Nanobody variants against a Nesterenkonia excisionase family DNA binding protein

The site on this excisionase family DNA binding protein from Nesterenkonia posed a mixed chemical problem. Its helices presented leucines and aromatic rings, while charged side chains lay among them and in the neighboring loops. A binder had to cover the greasy surface without burying those charges unpaired. All structures and changes in binding described here were predicted by computer, and none was measured experimentally.

Target sequence: MNDPRLIDDLLEGFPDLATPQEVGDLLRVGIVTINKWMRSGHIPSIRAGLRVNRIPKKELREFLLNADEMKDPDAEARDEKEGSGSDE

Starting nanobody sequence: EVQLVESGGGLVQAGGSLRLFCAASGFTDSTGNMAWLRQAPGKRREWVALIDKEGDTRYAKSVKDRFTISRDNAKNTVSLQMNSLKPEDTAIYFCAKYTAKPSGFSLSWGQGTQVTVSS

Here is the predicted structure of the unmutated complex.
């Protein structure tokens, strides 16, 4: 587990609700990968509007400290299987 | 695993300059995301500068425009050029490697090199 003070220092001045691009820029991870992690539950996000997602700073902090709580392979698999469109 | 070895620390007068070096060895490539951290006496360890694998940089506000992080992928090294040094820059400086994974954030650092800035 990472040092909380060091993680808080990294996040100093970072937005309370960040776009996926802003998170990708911080972590040096591409936008496609960030969106994949969001869909897969590896990094929590909230809806700020129709098809508009944001990553709360608090949730990003938890990801940076401990990612085990931020990941659900079963949710990812179910999300992909619901391609019928009638079920959602 | 990755071994990070810092060098170039020492004693320097305020207003002076110093260049730190970091060598990465082991199984990891030097093209990953690298950083410099520091820890002053009685203070927490803090980020100083970051450089990603594309060469994009980010600096702590307190060192911006005075410090420059750079990398030499051919030599598998990262360096920190420190100009206009102040007594408050006195700290142990650590070379660090960071990466984001689906499972979280990986961070490791070396043993550090002492920088002392006298007034």
């Amino acid at each position: 587990m990472n040092d909380p003070r060091l993680i808080d220092d990294l996040l100093e001045g970072f937005p309370d609700l960040a776009t996926p691009q802003e998170v990708g820029d911080l972590l040096r991870v591409g936008i496609v990968t960030i969106n994949k992690w969001m869909r897969s539950g590896h990094i929590p996000s909230i809806r700020a509007g129709l098809r508009v997602n944001r990553i709360p700073k608090k949730e990003l902090r938890e990801f940076l400290l401990n990612a085990d709580e931020m990941k659900d392979p079963d949710a990812e698999a179910r999300d992909e299987k619901e391609g019928s469109g009638s079920d959602e | 695993e990755v071994q990070l070895v810092e060098s170039g620390g020492g004693l320097v007068q305020a207003g002076g300059s110093l260049r730190l070096f970091c060598a990465a060895s082991g199984f990891t490539d030097s093209t990953g995301n690298m950083a410099w951290l520091r820890q002053a006496p009685g203070k927490r360890r803090e980020w100083v500068a970051l450089i990603d694998k594309e060469g994009d940089t980010r600096y702590a506000k307190s060192v911006k425009d005075r410090f420059t992080i750079s990398r030499d992928n051919a030599k598998n090294t990262v360096s920190l050029q420190m100009n206009s040094l102040k007594p408050e820059d006195t700290a142990i400086y650590f070379c660090a490697k960071y990466t984001a994974k689906p499972s979280g954030f990986s961070l490791s650092w070396g043993q550090g090199t002492q920088v002392t800035v006298s007034s």

Residues are numbered sequentially along each chain, not by an antibody scheme. Each mutant was made from the best design so far and compared with it.

1. F105L, in CDR3, outperformed the starting design in silico and was carried forward. The binder's Phe105 had rested against target Ile7, Leu27 and Leu64, with a hydrogen bond from its backbone to target Asn2. Leucine kept that bond and the Leu64 contact but gave up the others. The smaller, branched side chain may have fitted more easily between the helices, even though it reached less of them.

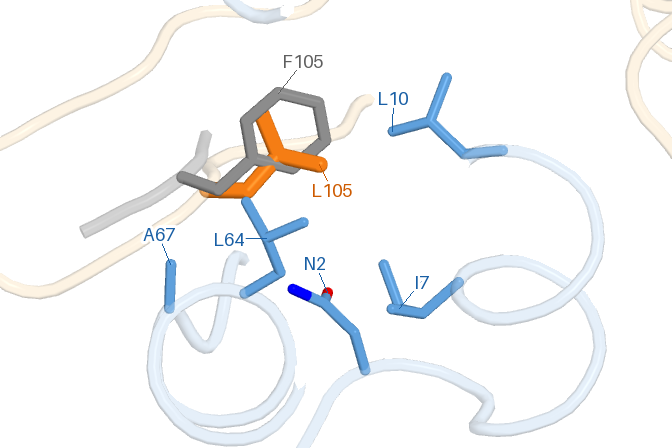
F105L is shown near target Asn2, Ile7 and Leu64, with the old binder laid onto the new pose, the old side chain gray, the new one orange and target residues blue. Dashes in these pictures mark polar contacts in a single prediction; the description keeps to bonds found in a majority of the models.

2. N33V, in CDR1, underperformed the best design so far by a wide margin in silico. The binder's Asn33 had lain against Arg28 in a target loop, and with valine no reliable complex was predicted. A polar amide plausibly suited the charged arginine better than a branched hydrocarbon did.

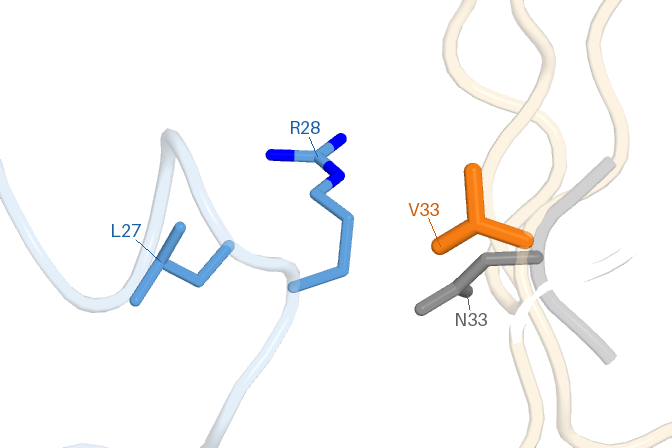
N33V is overlaid on the earlier design's pose, beside target Leu27 and Arg28.

3. N33Y also underperformed badly in silico. Tyrosine put a large ring where the binder's asparagine had met target Arg28, and the binding arrangement became uncertain. Although aromatic rings often stack well on arginine, this result and the valine together suggested a position that preferred something both compact and polar.

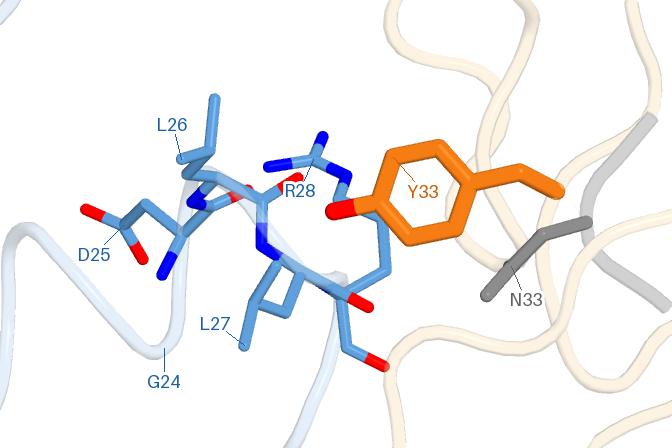
N33Y is placed on the earlier pose, alongside the target stretch from Gly24 to Arg28.

4. With D52S/L105Y, the design greatly underperformed in silico and could not be placed confidently on the target. Serine removed the CDR2 carboxylate that had formed a salt bridge with target Arg28, while tyrosine brought bulk and a hydroxyl to the CDR3 position beside target Leu64. Either the missing charge or a polar ring in greasy surroundings could have been responsible.

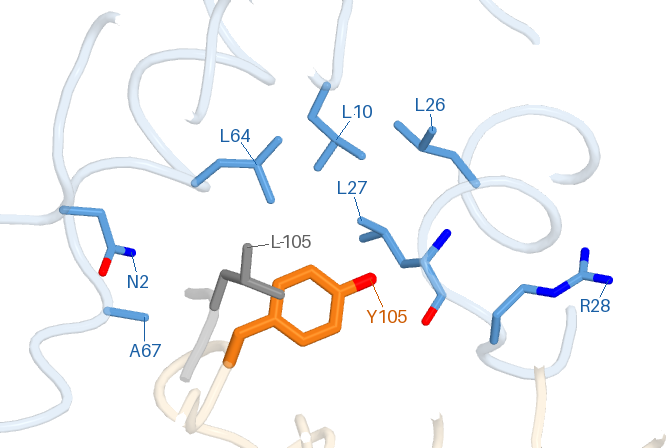
L105Y is superimposed on the earlier pose, among target Asn2, Leu10, Leu27 and Leu64.

5. L50F/A100I underperformed heavily in silico. The binder's Leu50, in CDR2, had only grazed target Leu10, whereas its Ala100, in CDR3, had nestled against target Leu27 and Trp37. The mutant gave no dependable complex. Both mutations added hydrophobic bulk, so crowding was a reasonable inference, but this pair could not show which position mattered.

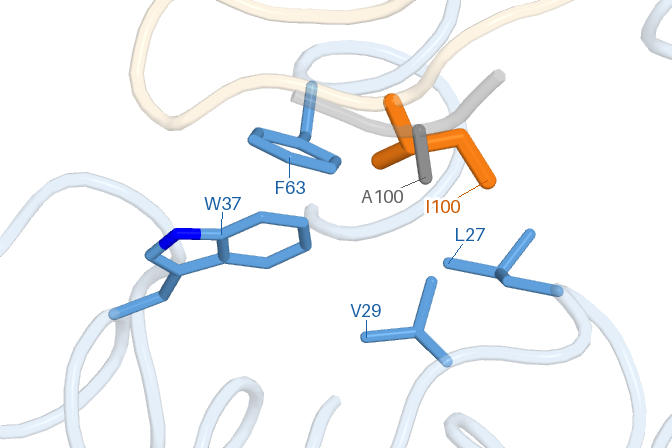
A100I is shown with target Leu27, Val29, Trp37 and Phe63.

6. The CDR3 pair P102I/G104F strongly underperformed in silico, leaving no trustworthy model of the complex. The binder's Pro102 had sat against the rings of target Trp37 and His42, and its Gly104 had brushed target Phe63. Proline restrains a backbone and glycine permits unusual turns, so replacing both may have altered the loop's shape. Their separate effects remained unknown.

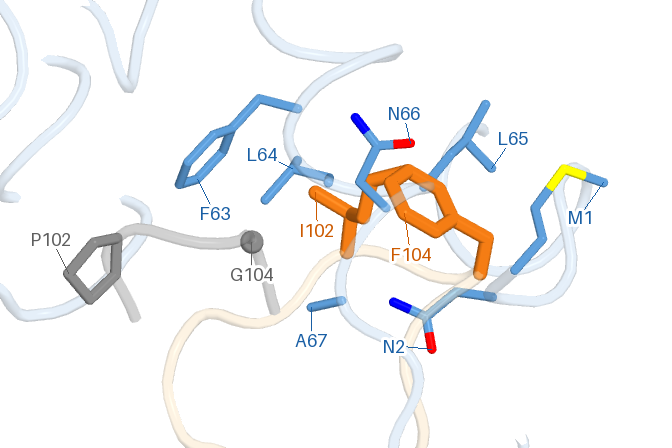
P102I/G104F is laid onto the earlier pose, near target Asn2, Phe63, Leu64 and Asn66.

7. D56G, in CDR2, roughly matched the best design so far in silico and was not kept. The binder's Asp56 had made only glancing contact with target Arg28, and glycine did the same. Elsewhere, binder Arg44 no longer sat close to the like charge of target Arg5, without any net benefit. The carboxylate at position 56 appeared to contribute little in this design.

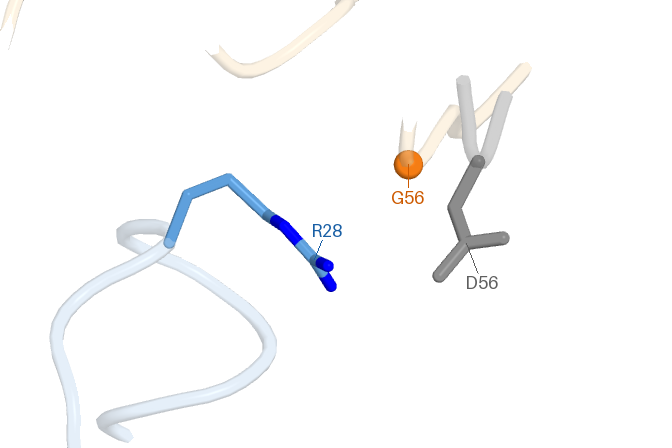
D56G is shown next to target Arg28.

8. T99R outperformed the best design so far in silico and was retained alongside F105L. Neither threonine nor arginine at this CDR3 position held a consistent contact with the target, so the contacts did not explain the gain. Longer-range attraction to the acidic target helix bearing Glu76 and Glu80 was one possibility.

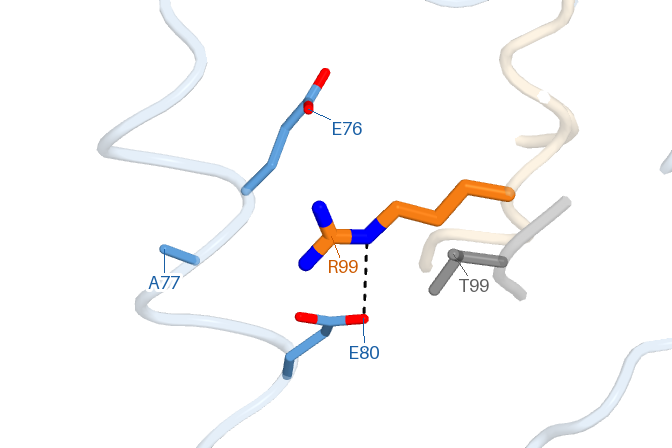
T99R is shown with target Glu76, Ala77 and Glu80.

9. G32Y, in CDR1, performed about level in silico and was set aside. Neither the glycine nor the tyrosine engaged the target steadily. Binder Lys101 lost a salt bridge to target Asp68, while binder Arg44 lost its close approach to the positive charge of target Arg5. Those changes may have offset each other, or both may have been minor.

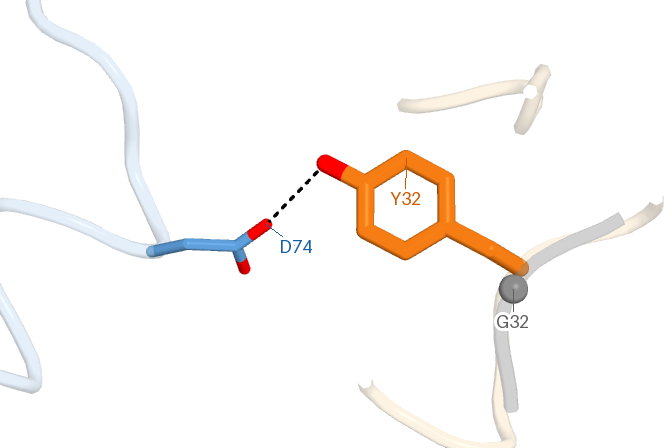
G32Y is shown with target Asp74.

10. L105F, which restored the starting residue with Arg99 now present, underperformed sharply in silico. The binder's Leu105 had touched target Leu64 and made backbone hydrogen bonds to target Asn2 and Asn66. Phenylalanine preserved these, adding contact with target Ile7 and a backbone bond to target Asp68. However, binder Asn33 came away from target Arg28, and binder Leu37 from target Leu6. The ring seemed to gain local contacts at the expense of how the rest of the nanobody was seated.

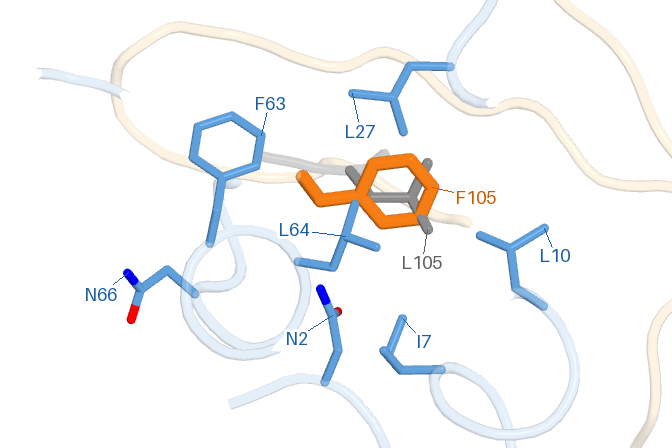
L105F is shown among target Asn2, Ile7, Leu27, Leu64 and Asn66.

11. D52Q/R99L underperformed the best design so far in silico. The binder's Gln52 still lay against target Arg28, but a hydrogen bond replaced the salt bridge, and binder Asn33 lost its contact with that arginine. In CDR3, Leu99 reached target Met70 and Pro73, where Arg99 had lacked a steady partner. The new hydrophobic contacts apparently did not compensate for poorer charge matching, although the cost could not be assigned to either mutation.

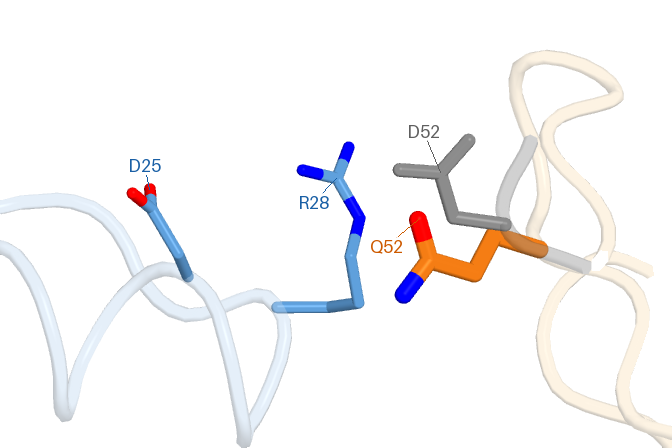
D52Q is shown beside target Asp25 and Arg28.

12. On its own, A100I underperformed by a large margin in silico. Isoleucine kept alanine's contacts with target Leu27 and Trp37 and extended to target Val29 and Phe63. The surrounding interface also shifted: binder Arg58 met target Leu26, binder Tyr98 hydrogen-bonded to the backbone of target Leu27, and binder Asn33 left target Arg28. The larger side chain probably displaced a close fit that alanine allowed. This mutation could therefore have sufficed to explain mutant 5, leaving the effect of L50F unresolved.

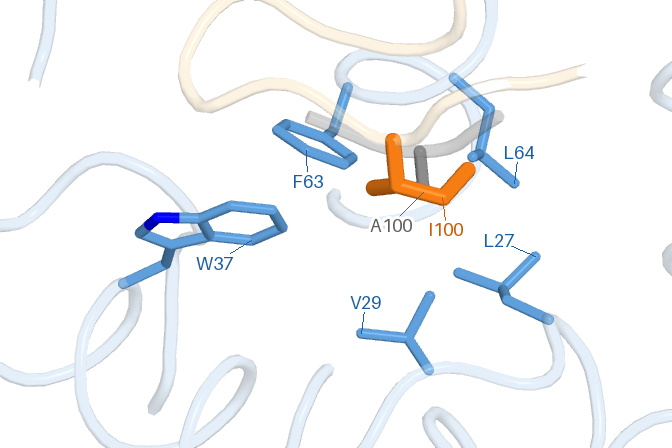
A100I is shown with target Leu27, Val29, Trp37, Phe63 and Leu64.

13. T31Y/G104M markedly underperformed in silico, and no convincing binding geometry emerged. The binder's Thr31, in CDR1, had had no regular partner, while its Gly104 had skimmed target Phe63 and Asn66. A long methionine where CDR3 ran close to the target was the likelier cause, but the tyrosine could not be excluded.

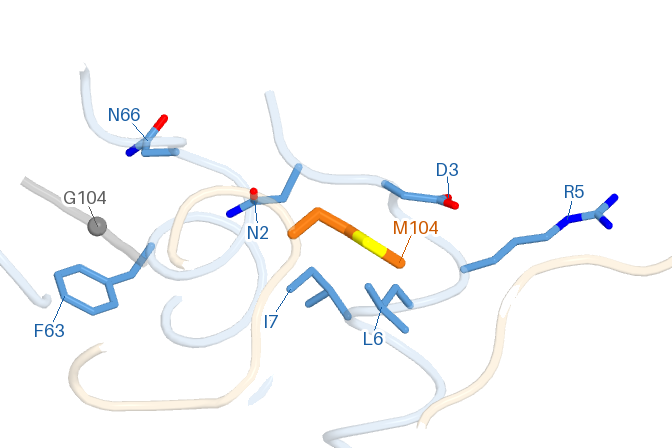
G104M is overlaid on the earlier pose, near target Asn2, Leu6, Ile7, Phe63 and Asn66.

14. In silico, the CDR3 mutant S106F underperformed severely. The binder's Ser106 had made light contact with target Asp68 and Met70, and with phenylalanine the complex could not be modelled reliably. A small hydroxyl is a natural neighbor for an aspartate, whereas a large nonpolar ring may have lacked room or shielded the charge from water.

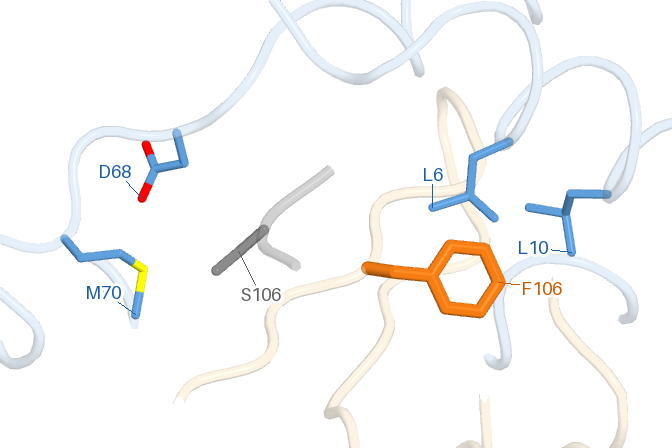
S106F is placed on the earlier pose, with target Leu6, Leu10, Asp68 and Met70.

15. G104D greatly underperformed in silico and yielded no credible pose. The binder's glycine had lain just within reach of target Phe63 and Asn66. Aspartate might have been repelled by nearby target Asp68, but the mutants carrying neutral phenylalanine or methionine here had also fared poorly, albeit with other mutations present. A need for glycine's small size or backbone freedom fitted all three results.

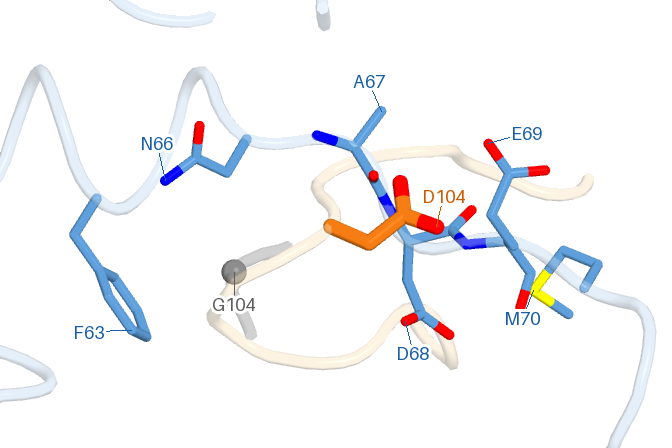
G104D is superimposed on the earlier pose, near target Phe63, Asn66, Asp68 and Glu69.

16. D52R/R99N underperformed steeply in silico, with no well-defined complex. The binder's Asp52 had been paired with target Arg28, so arginine would have set positive charge against positive charge. Asparagine also removed the binder's Arg99, which had helped despite lacking a stable contact. Repulsion at position 52 was a plausible cause, though it was not tested alone.

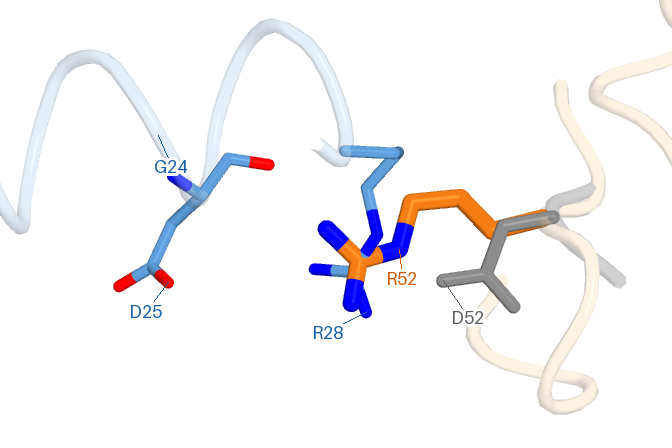
D52R is laid onto the earlier pose, beside target Gly24, Asp25 and Arg28.

17. D29F/S103G outperformed the best design so far in silico, and both mutations were carried forward. Binder position 29, in CDR1, had no persistent target contact before or after. In CDR3, Ser103 had hydrogen-bonded to target Asp68, whereas Gly103 only brushed target Phe63, Asn66 and Asp68. These contacts did not account for the improvement. Glycine may have let the loop settle more comfortably, or removing the binder's Asp29 may have eased repulsion from acidic parts of the target.

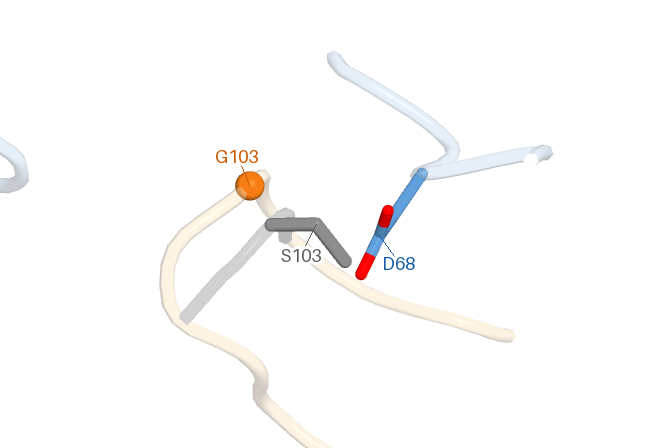
S103G is shown next to target Asp68.

18. L107W, in CDR3, underperformed by a wide margin in silico. The binder's Leu107 had lightly touched target Asn2 and Leu6, and tryptophan left the nanobody without a reliable placement. The indole was probably too large for the space, so light contact had been a poor guide to the room available.

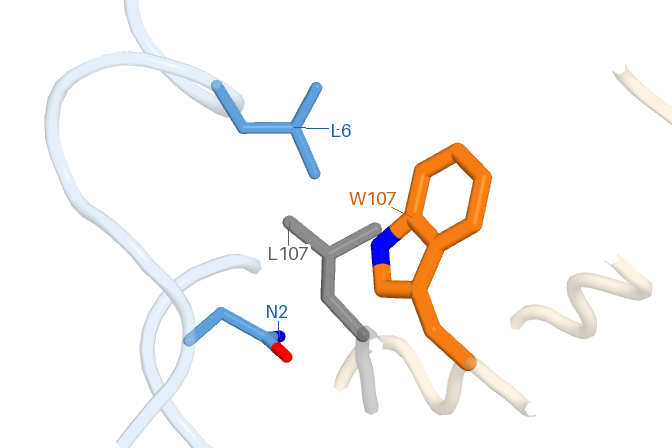
L107W is shown with target Asn2 and Leu6.

The best design overall was mutant 17, which carried D29F/T99R/S103G/F105L and far outperformed the starting design in silico. Its interface was predicted with moderate confidence.

Final sequence: EVQLVESGGGLVQAGGSLRLFCAASGFTFSTGNMAWLRQAPGKRREWVALIDKEGDTRYAKSVKDRFTISRDNAKNTVSLQMNSLKPEDTAIYFCAKYRAKPGGLSLSWGQGTQVTVSS

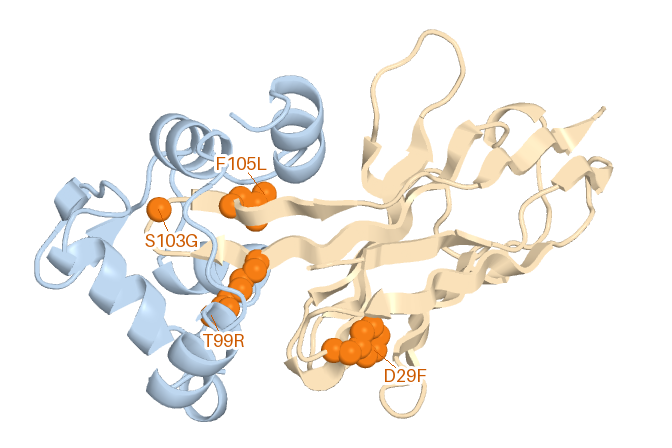
The whole final complex is shown with the target pale blue, the binder pale orange and the side chains that differ from the start as orange spheres.

The predictions favored a binder that covered the target's hydrophobic helices with compact CDR3 side chains. In the final model, binder Ala100 met target Leu27 and Trp37, and binder Pro102 met target Trp37 and His42. Binder Leu105 rested on target Leu64 while its backbone bonded to target Asn2 and Asn66. The framework contributed as well, with Leu37 against target Leu6 and Trp47 across target Leu6, Asp9 and Leu10, while Arg58 in CDR2 bonded to the Leu10 backbone. Those last three binder positions were never varied.

Around this core, the predictions favored complementary charge. Target Arg28 formed salt bridges with binder Asp52 and Asp56, although Asp56 had been dispensable earlier and Asp52 was only ever changed alongside another residue. Binder Arg99 reached target Glu76 and paired with target Asp79 in the final model, and binder Lys97 paired with Glu76. At binder position 33, asparagine was preferred to valine or tyrosine, even though it was not among the main final contacts.

The changes to avoid, by these predictions, were added bulk at binder positions 100, 105, 106 and 107, and replacement of Gly104. Larger side chains at 100 and 105 touched more of the target yet worsened predicted binding. The favored design kept small residues along the CDR3 tip, leucine at 105, an acid facing target Arg28 and basic side chains facing the target's acidic helix.